# Fitting a nanobody to a bacterial acyltransferase

How can one binder satisfy both a hydrophobic recess and the charged surface beside it? Nonpolar groups gain from burial, while charged groups pay for losing water unless they find a partner. This site on 1-acyl-sn-glycerol-3-phosphate acyltransferase, from an Actinomycetes bacterium, poses both problems. All structures and outcomes here are computed predictions, untested by experiment.

Target: MIPLYEVLERTRFRALLTRLYRVQVEGAENIPDTGPAVLVANHESLIDPWILALATRRHIRYMAKSEFFANPVLRLVMNLFGTFPVERGGGGAAALGRGGELLAAGEILGVFPQGTCLPFRDRPWHRGAARLALATGAPLLPVCIVGTERALRPHRPKLGRPRIRILVSRPIEVARTRPTVAAARALTRRLEEAIAELRRPYGPPAHAWID

Starting nanobody: QVQLVESGGGLVQAGGSLRLSCAASGRSSGFEWMGWYRQAPGKQRELVAAIYDDGRTSYGDFVKGRFTISRGNAKNTVYLQMNSLSVEDTAVYYCAAIDEEDDGLELDLLDDYAYWGQGTQVTVSS

Numbering runs sequentially along each chain, not by an antibody scheme. The binder's CDR3 reaches into the recess, where its L105 lies against target M63, L96, V111 and L132, and its L107 meets target P49, Y62 and F112. Each candidate is made from the current lead, initially the starting nanobody, and compared with it.

## G104Y

Binder G104, in CDR3, only grazes target V111, F112, P113 and H126. With tyrosine here, predicted binding is weaker. The model cannot place this candidate reliably, so the cause is uncertain: the ring may lack room, or the loop may need glycine's flexibility.

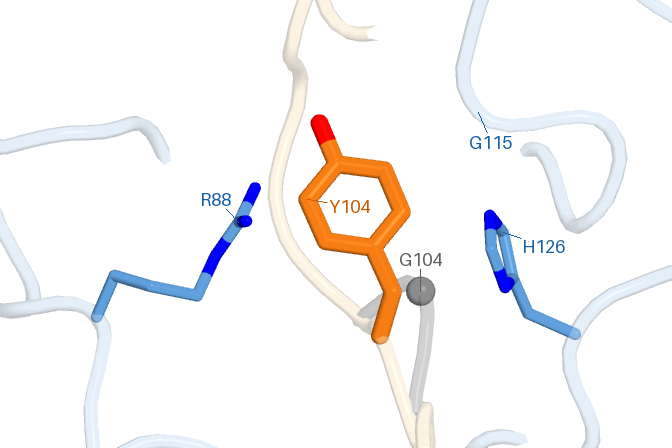
G104Y near target R88, G115 and H126, with the old side chain gray, the new one orange and target residues blue. Here and below, any dashes link polar atoms that lie close in one sampled model; a bond that most other predictions lack is treated as absent in the text.

## E32W and D103Q

In CDR1, E32 forms salt bridges with target R127 and R185. In CDR3, D103 pairs with target R131 and makes a backbone hydrogen bond to target G128. The modelled interface improves with these swaps, and this candidate becomes the current lead.

W32 lies along target P124 through R127, while Q103 keeps the backbone bond and hydrogen-bonds to R131. Binder D53 and D54 take over the salt bridges to R127 and R185. The design plausibly gains packing while keeping those arginines paired, although this comparison cannot divide the credit.

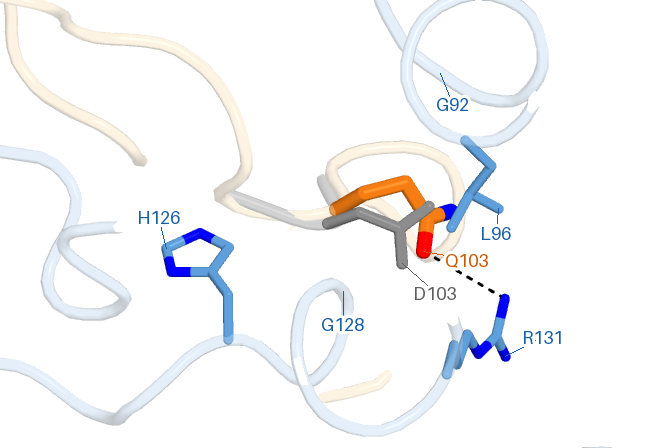
D103Q with target G92, L96, G128 and R131.

## L107F and D111A

Binder L107 occupies the recess and bonds to the backbone of target M63, while D111, also in CDR3, sits near the like charge of target E67. The double swap is less likely to bind, by the model.

F107 keeps the backbone bond and reaches target H43 and M78, but leaves Y62. A111 merely brushes the target. The ring may fit less well than leucine, though either swap could be responsible.

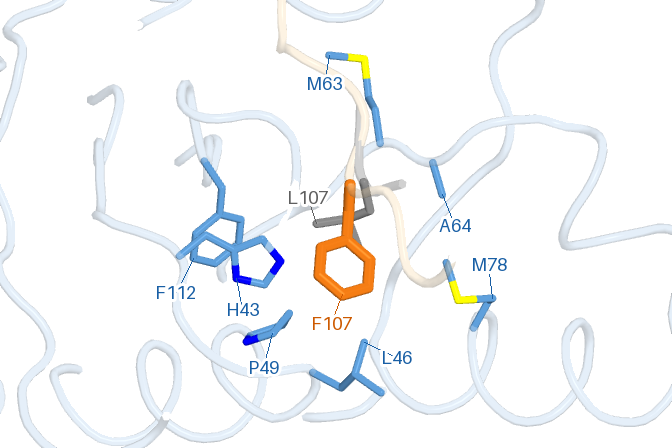
L107F among target H43, P49, M63, M78 and F112.

## D53N

In CDR2, D53 bridges target R127 and R185. Asparagine retains its shape without its charge. Predicted binding is far weaker, and no dependable pose emerges. The likely inference is that these arginines need a negative partner, for which an amide is a poor substitute.

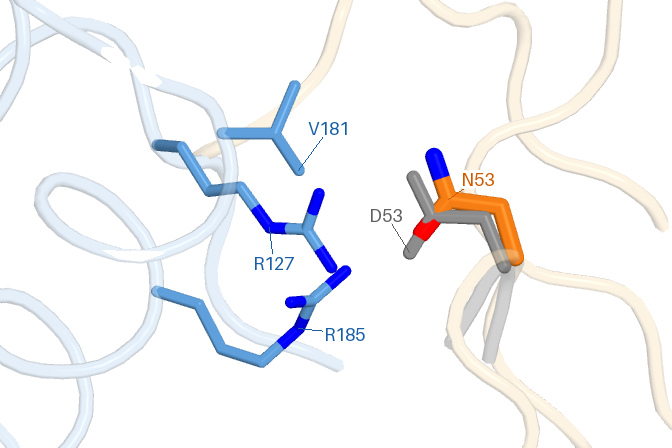
D53N laid onto the earlier design's pose, beside target R127, V181 and R185.

## D112W and Y113E

Late in CDR3, D112 lightly touches target L118, and Y113 rests on target G115, T116 and H126. The modelled interface deteriorates when both are swapped. W112 finds no consistent partner, and E113 retains only T116. An unburied indole or lost tyrosine packing could each explain the result.

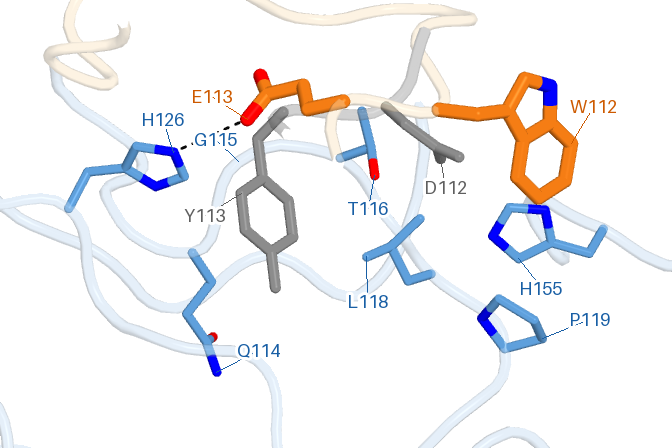
D112W and Y113E with target G115, T116, L118 and H126.

## Y113M

This candidate replaces only binder Y113, the ring against target G115, T116 and H126. Predicted binding is essentially unchanged, and the current lead stays. M113 settles against target K65 instead, suggesting that other packing can stand in for the ring's.

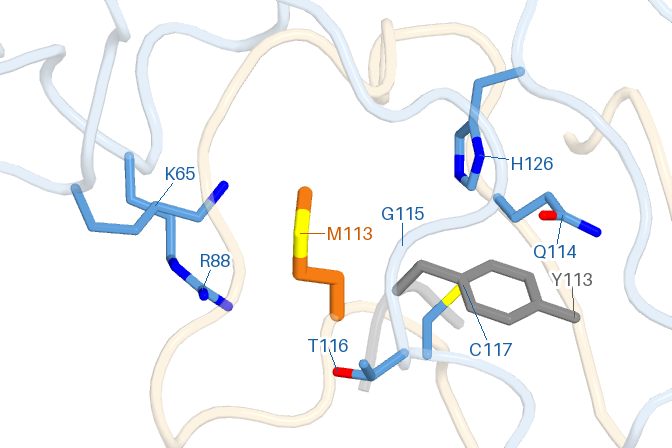
Y113M with target K65, G115, T116 and H126.

## W32Q and Y113E

Two binder aromatics become polar: W32, which covers target P124 through R127, and Y113, which meets target G115, T116 and H126. By the model, this candidate is less likely to bind.

Q32 only skims its patch, while E113 gains a salt bridge to target K65. Lost packing probably outweighs the new charge pair, but neither swap is isolated.

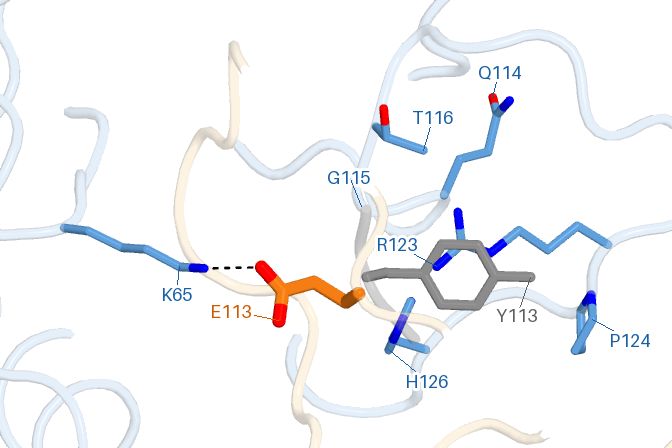
Y113E with target K65, G115, T116 and H126.

## A114K

Binder A114, near the end of CDR3, has no lasting contact with the target. Lysine makes predicted binding stronger, and it joins W32 and Q103 in the current lead.

K114 makes glancing contact with target D122, and binder Y52 now rests on target P124. A positive charge may suit the nearby aspartate and offset a very acidic CDR3, though so light a contact explains little by itself.

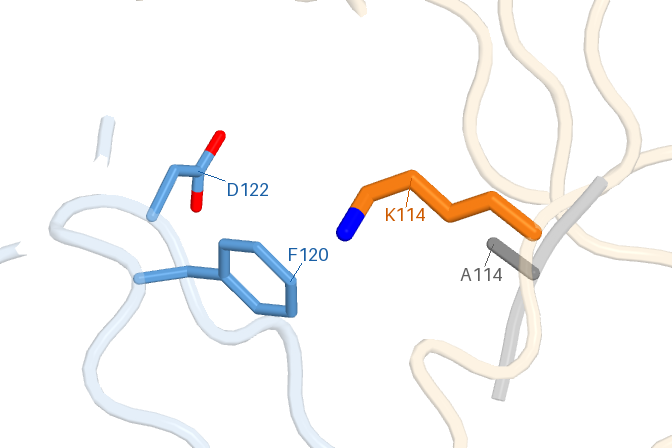
A114K beside target F120 and D122.

## Y52N and D112E

In the current lead, Y52 of CDR2 lies on target P124, and binder D112 lies on target F120. The model finds the swapped design about as likely to bind, so neither swap is carried forward.

Both contacts disappear, but the nanobody shifts, bringing its W32 and W33 against target C117. The new packing may compensate for the old.

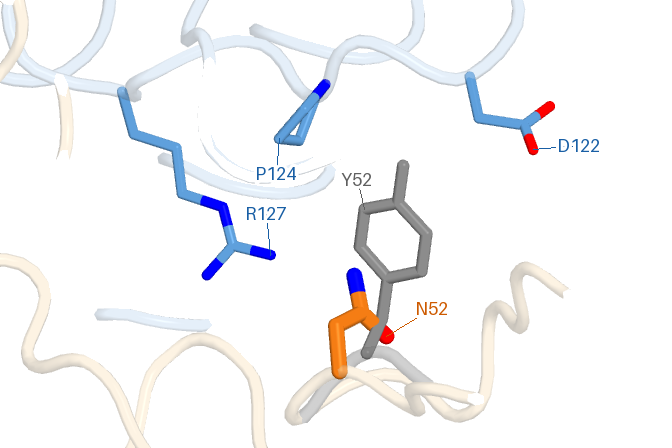
Y52N near target D122, P124 and R127.

## E106F

In CDR3, E106 lies against target M63, A64 and K65 and hydrogen-bonds to the backbone of target G90 and G91. With phenylalanine, the modelled interface deteriorates.

F106 keeps much of the packing and adds target V86 and R88, but cannot make those hydrogen bonds. The glycine-rich loop appears to favor a polar acceptor over extra nonpolar surface.

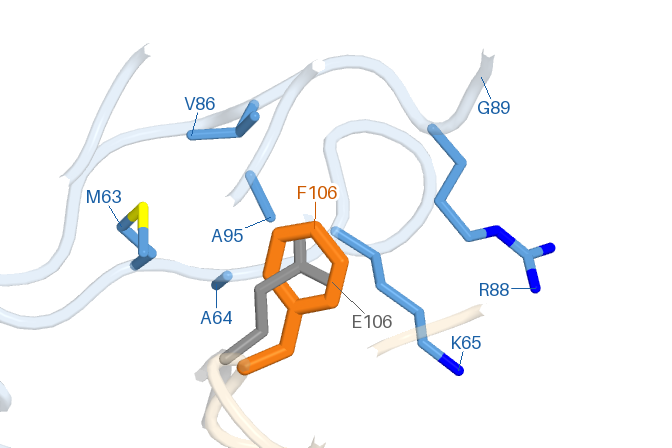
E106F among target M63, K65, V86, R88 and G89.

## W32E

Binder W32, spread across target P124 through R127, returns to its original glutamate. Predicted binding becomes much weaker.

E32 forms a salt bridge with R127 but abandons the rest of the patch, and binder E106 loses contact with target A64 and K65. This single swap suggests that nonpolar packing is worth more here than a charge pair.

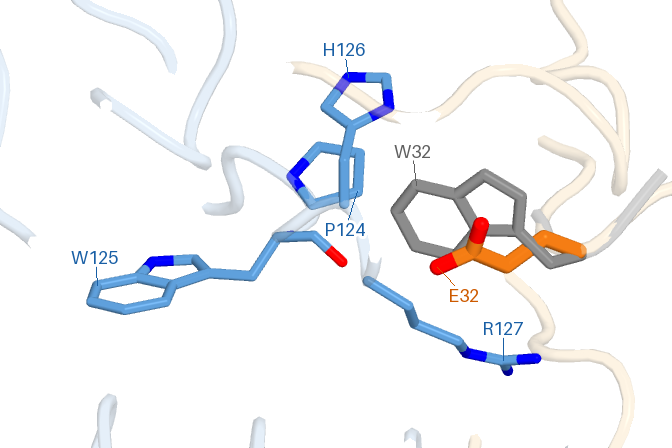
W32E against target P124, W125, H126 and R127.

## L110V

L110, in CDR3, makes only faint contact with target T116 and L118. The valine candidate is far less likely to bind, by the model.

V110 still grazes T116, but the pose moves and binder W32 loses target P124, W125 and H126. Local contacts do not explain so large an effect. Valine branches close to the backbone and may alter the loop's shape.

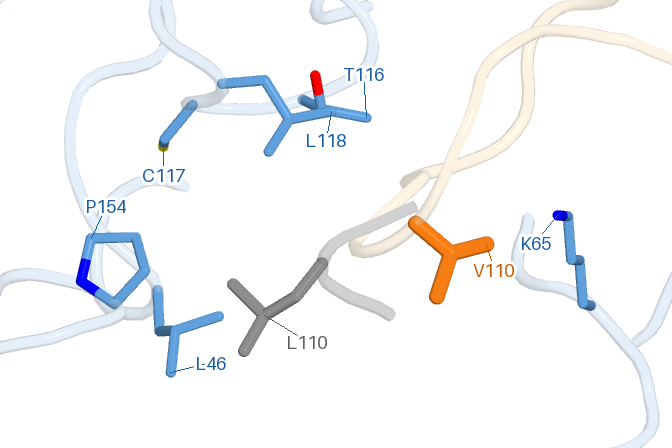
L110V with target L46, T116, C117 and L118.

## E101R and K114S

Both CDR3 residues touch the target lightly, E101 at target G92 and K114 at target D122. Together the swaps weaken predicted binding.

R101 gains a backbone hydrogen bond to G92, S114 has no regular partner, and binder Y52 leaves target P124. Losing the helpful lysine is a plausible cause, though the arginine may contribute.

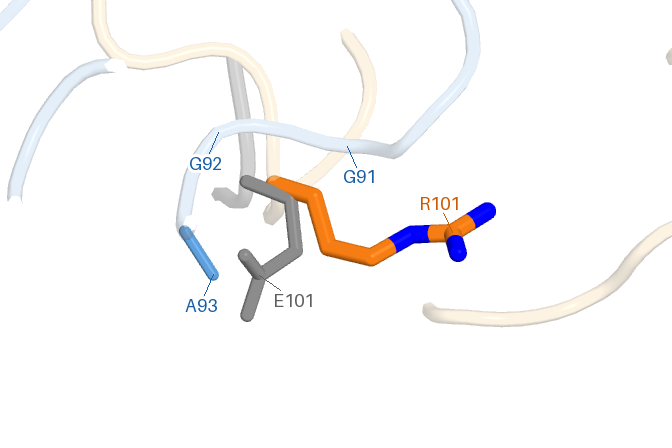
E101R beside target G91, G92 and A93.

## W32E and Q103D

This candidate restores two starting residues, replacing binder W32 on target P124 through R127 and binder Q103 against target G92, L96, G128 and R131. The modelled interface deteriorates sharply, leaving no trustworthy pose. Because W32E alone is already very costly, the result does not establish how much Q103 matters.

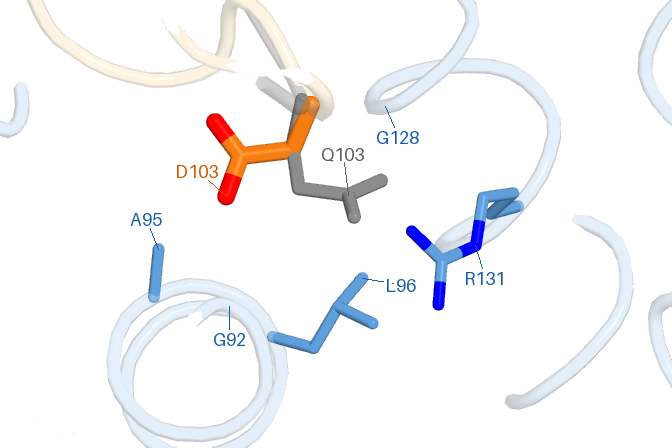
Q103D with target G92, L96, G128 and R131.

## D53S

Binder D53, the partner of target R127 and R185, becomes a small, neutral serine. Predicted binding is far weaker. S53 scarcely reaches R185, and both salt bridges are gone. Taken with the asparagine result, this points to charge as the important property.

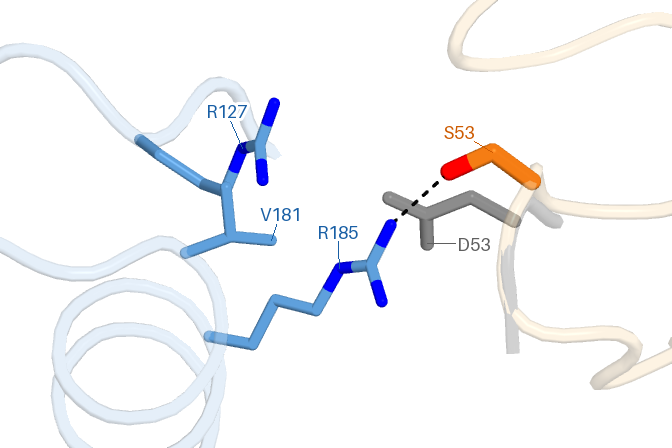
D53S near target R127, V181 and R185.

## W32M

Methionine replaces the binder's rigid indole along target P124 through R127. The modelled interface improves, making this candidate the current lead.

M32 touches only H126 and R127, while new packing appears between binder D53 and target R185, binder Q103 and target G128, and binder D108 and target K65. A flexible nonpolar chain may preserve burial that glutamate and glutamine offer poorly, while letting the other loops settle.

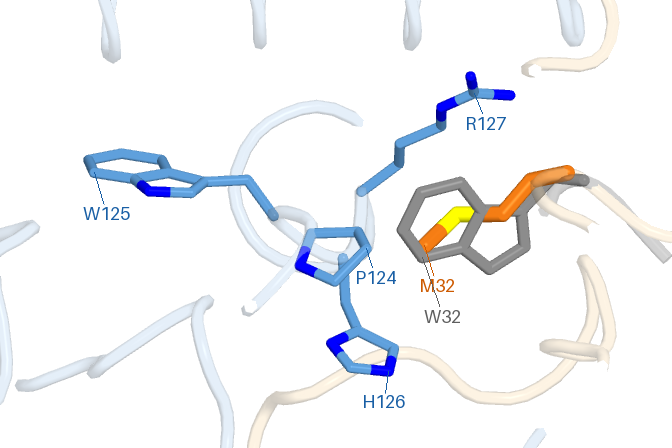
W32M against target P124, W125, H126 and R127.

## The resulting design: E32M, D103Q and A114K

The best design overall carries these three swaps. Its predicted interface is confident, and by the model it is far more likely to bind than the start.

Final nanobody: QVQLVESGGGLVQAGGSLRLSCAASGRSSGFMWMGWYRQAPGKQRELVAAIYDDGRTSYGDFVKGRFTISRGNAKNTVYLQMNSLSVEDTAVYYCAAIDEEDQGLELDLLDDYKYWGQGTQVTVSS

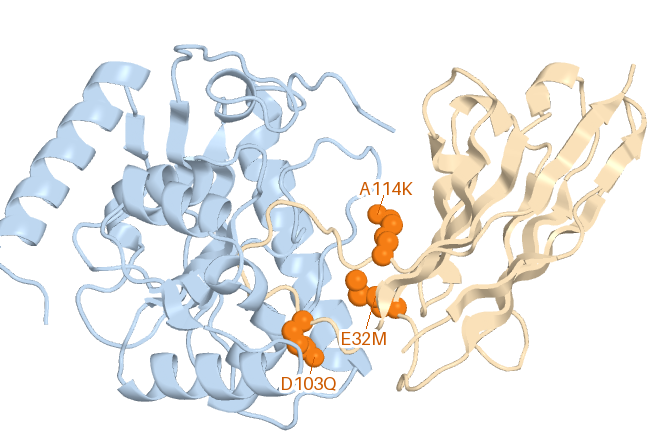
The whole final complex, with the target pale blue, the binder pale orange and side chains that differ from the start as orange spheres.

## What this target wants from a binder

In the recess, the predictions favor a CDR3 with glycine at 104, leucines at 105 and 107, and glutamate at 106 to bond with the target's glycine-rich loop. Binder L109 adds packing on target L46 and F68, although, like L105, it is never varied. Binder Q103 bonds to target G128 and R131, but its separate benefit is unresolved.

On the charged surface, they favor a negative charge at binder 53 for target R127 and R185, and a nonpolar side chain at binder 32, with methionine ahead of tryptophan. Lysine suits binder 114, where it ultimately hydrogen-bonds to the backbone of target D122. Binder 113 accepts tyrosine or methionine.

The predictions argue against neutralizing binder D53, returning glutamate to 32, or placing aromatic rings at 104 or 106. They also favor keeping leucine at 110, where even a conservative swap of a lightly contacting residue shifts the modelled pose.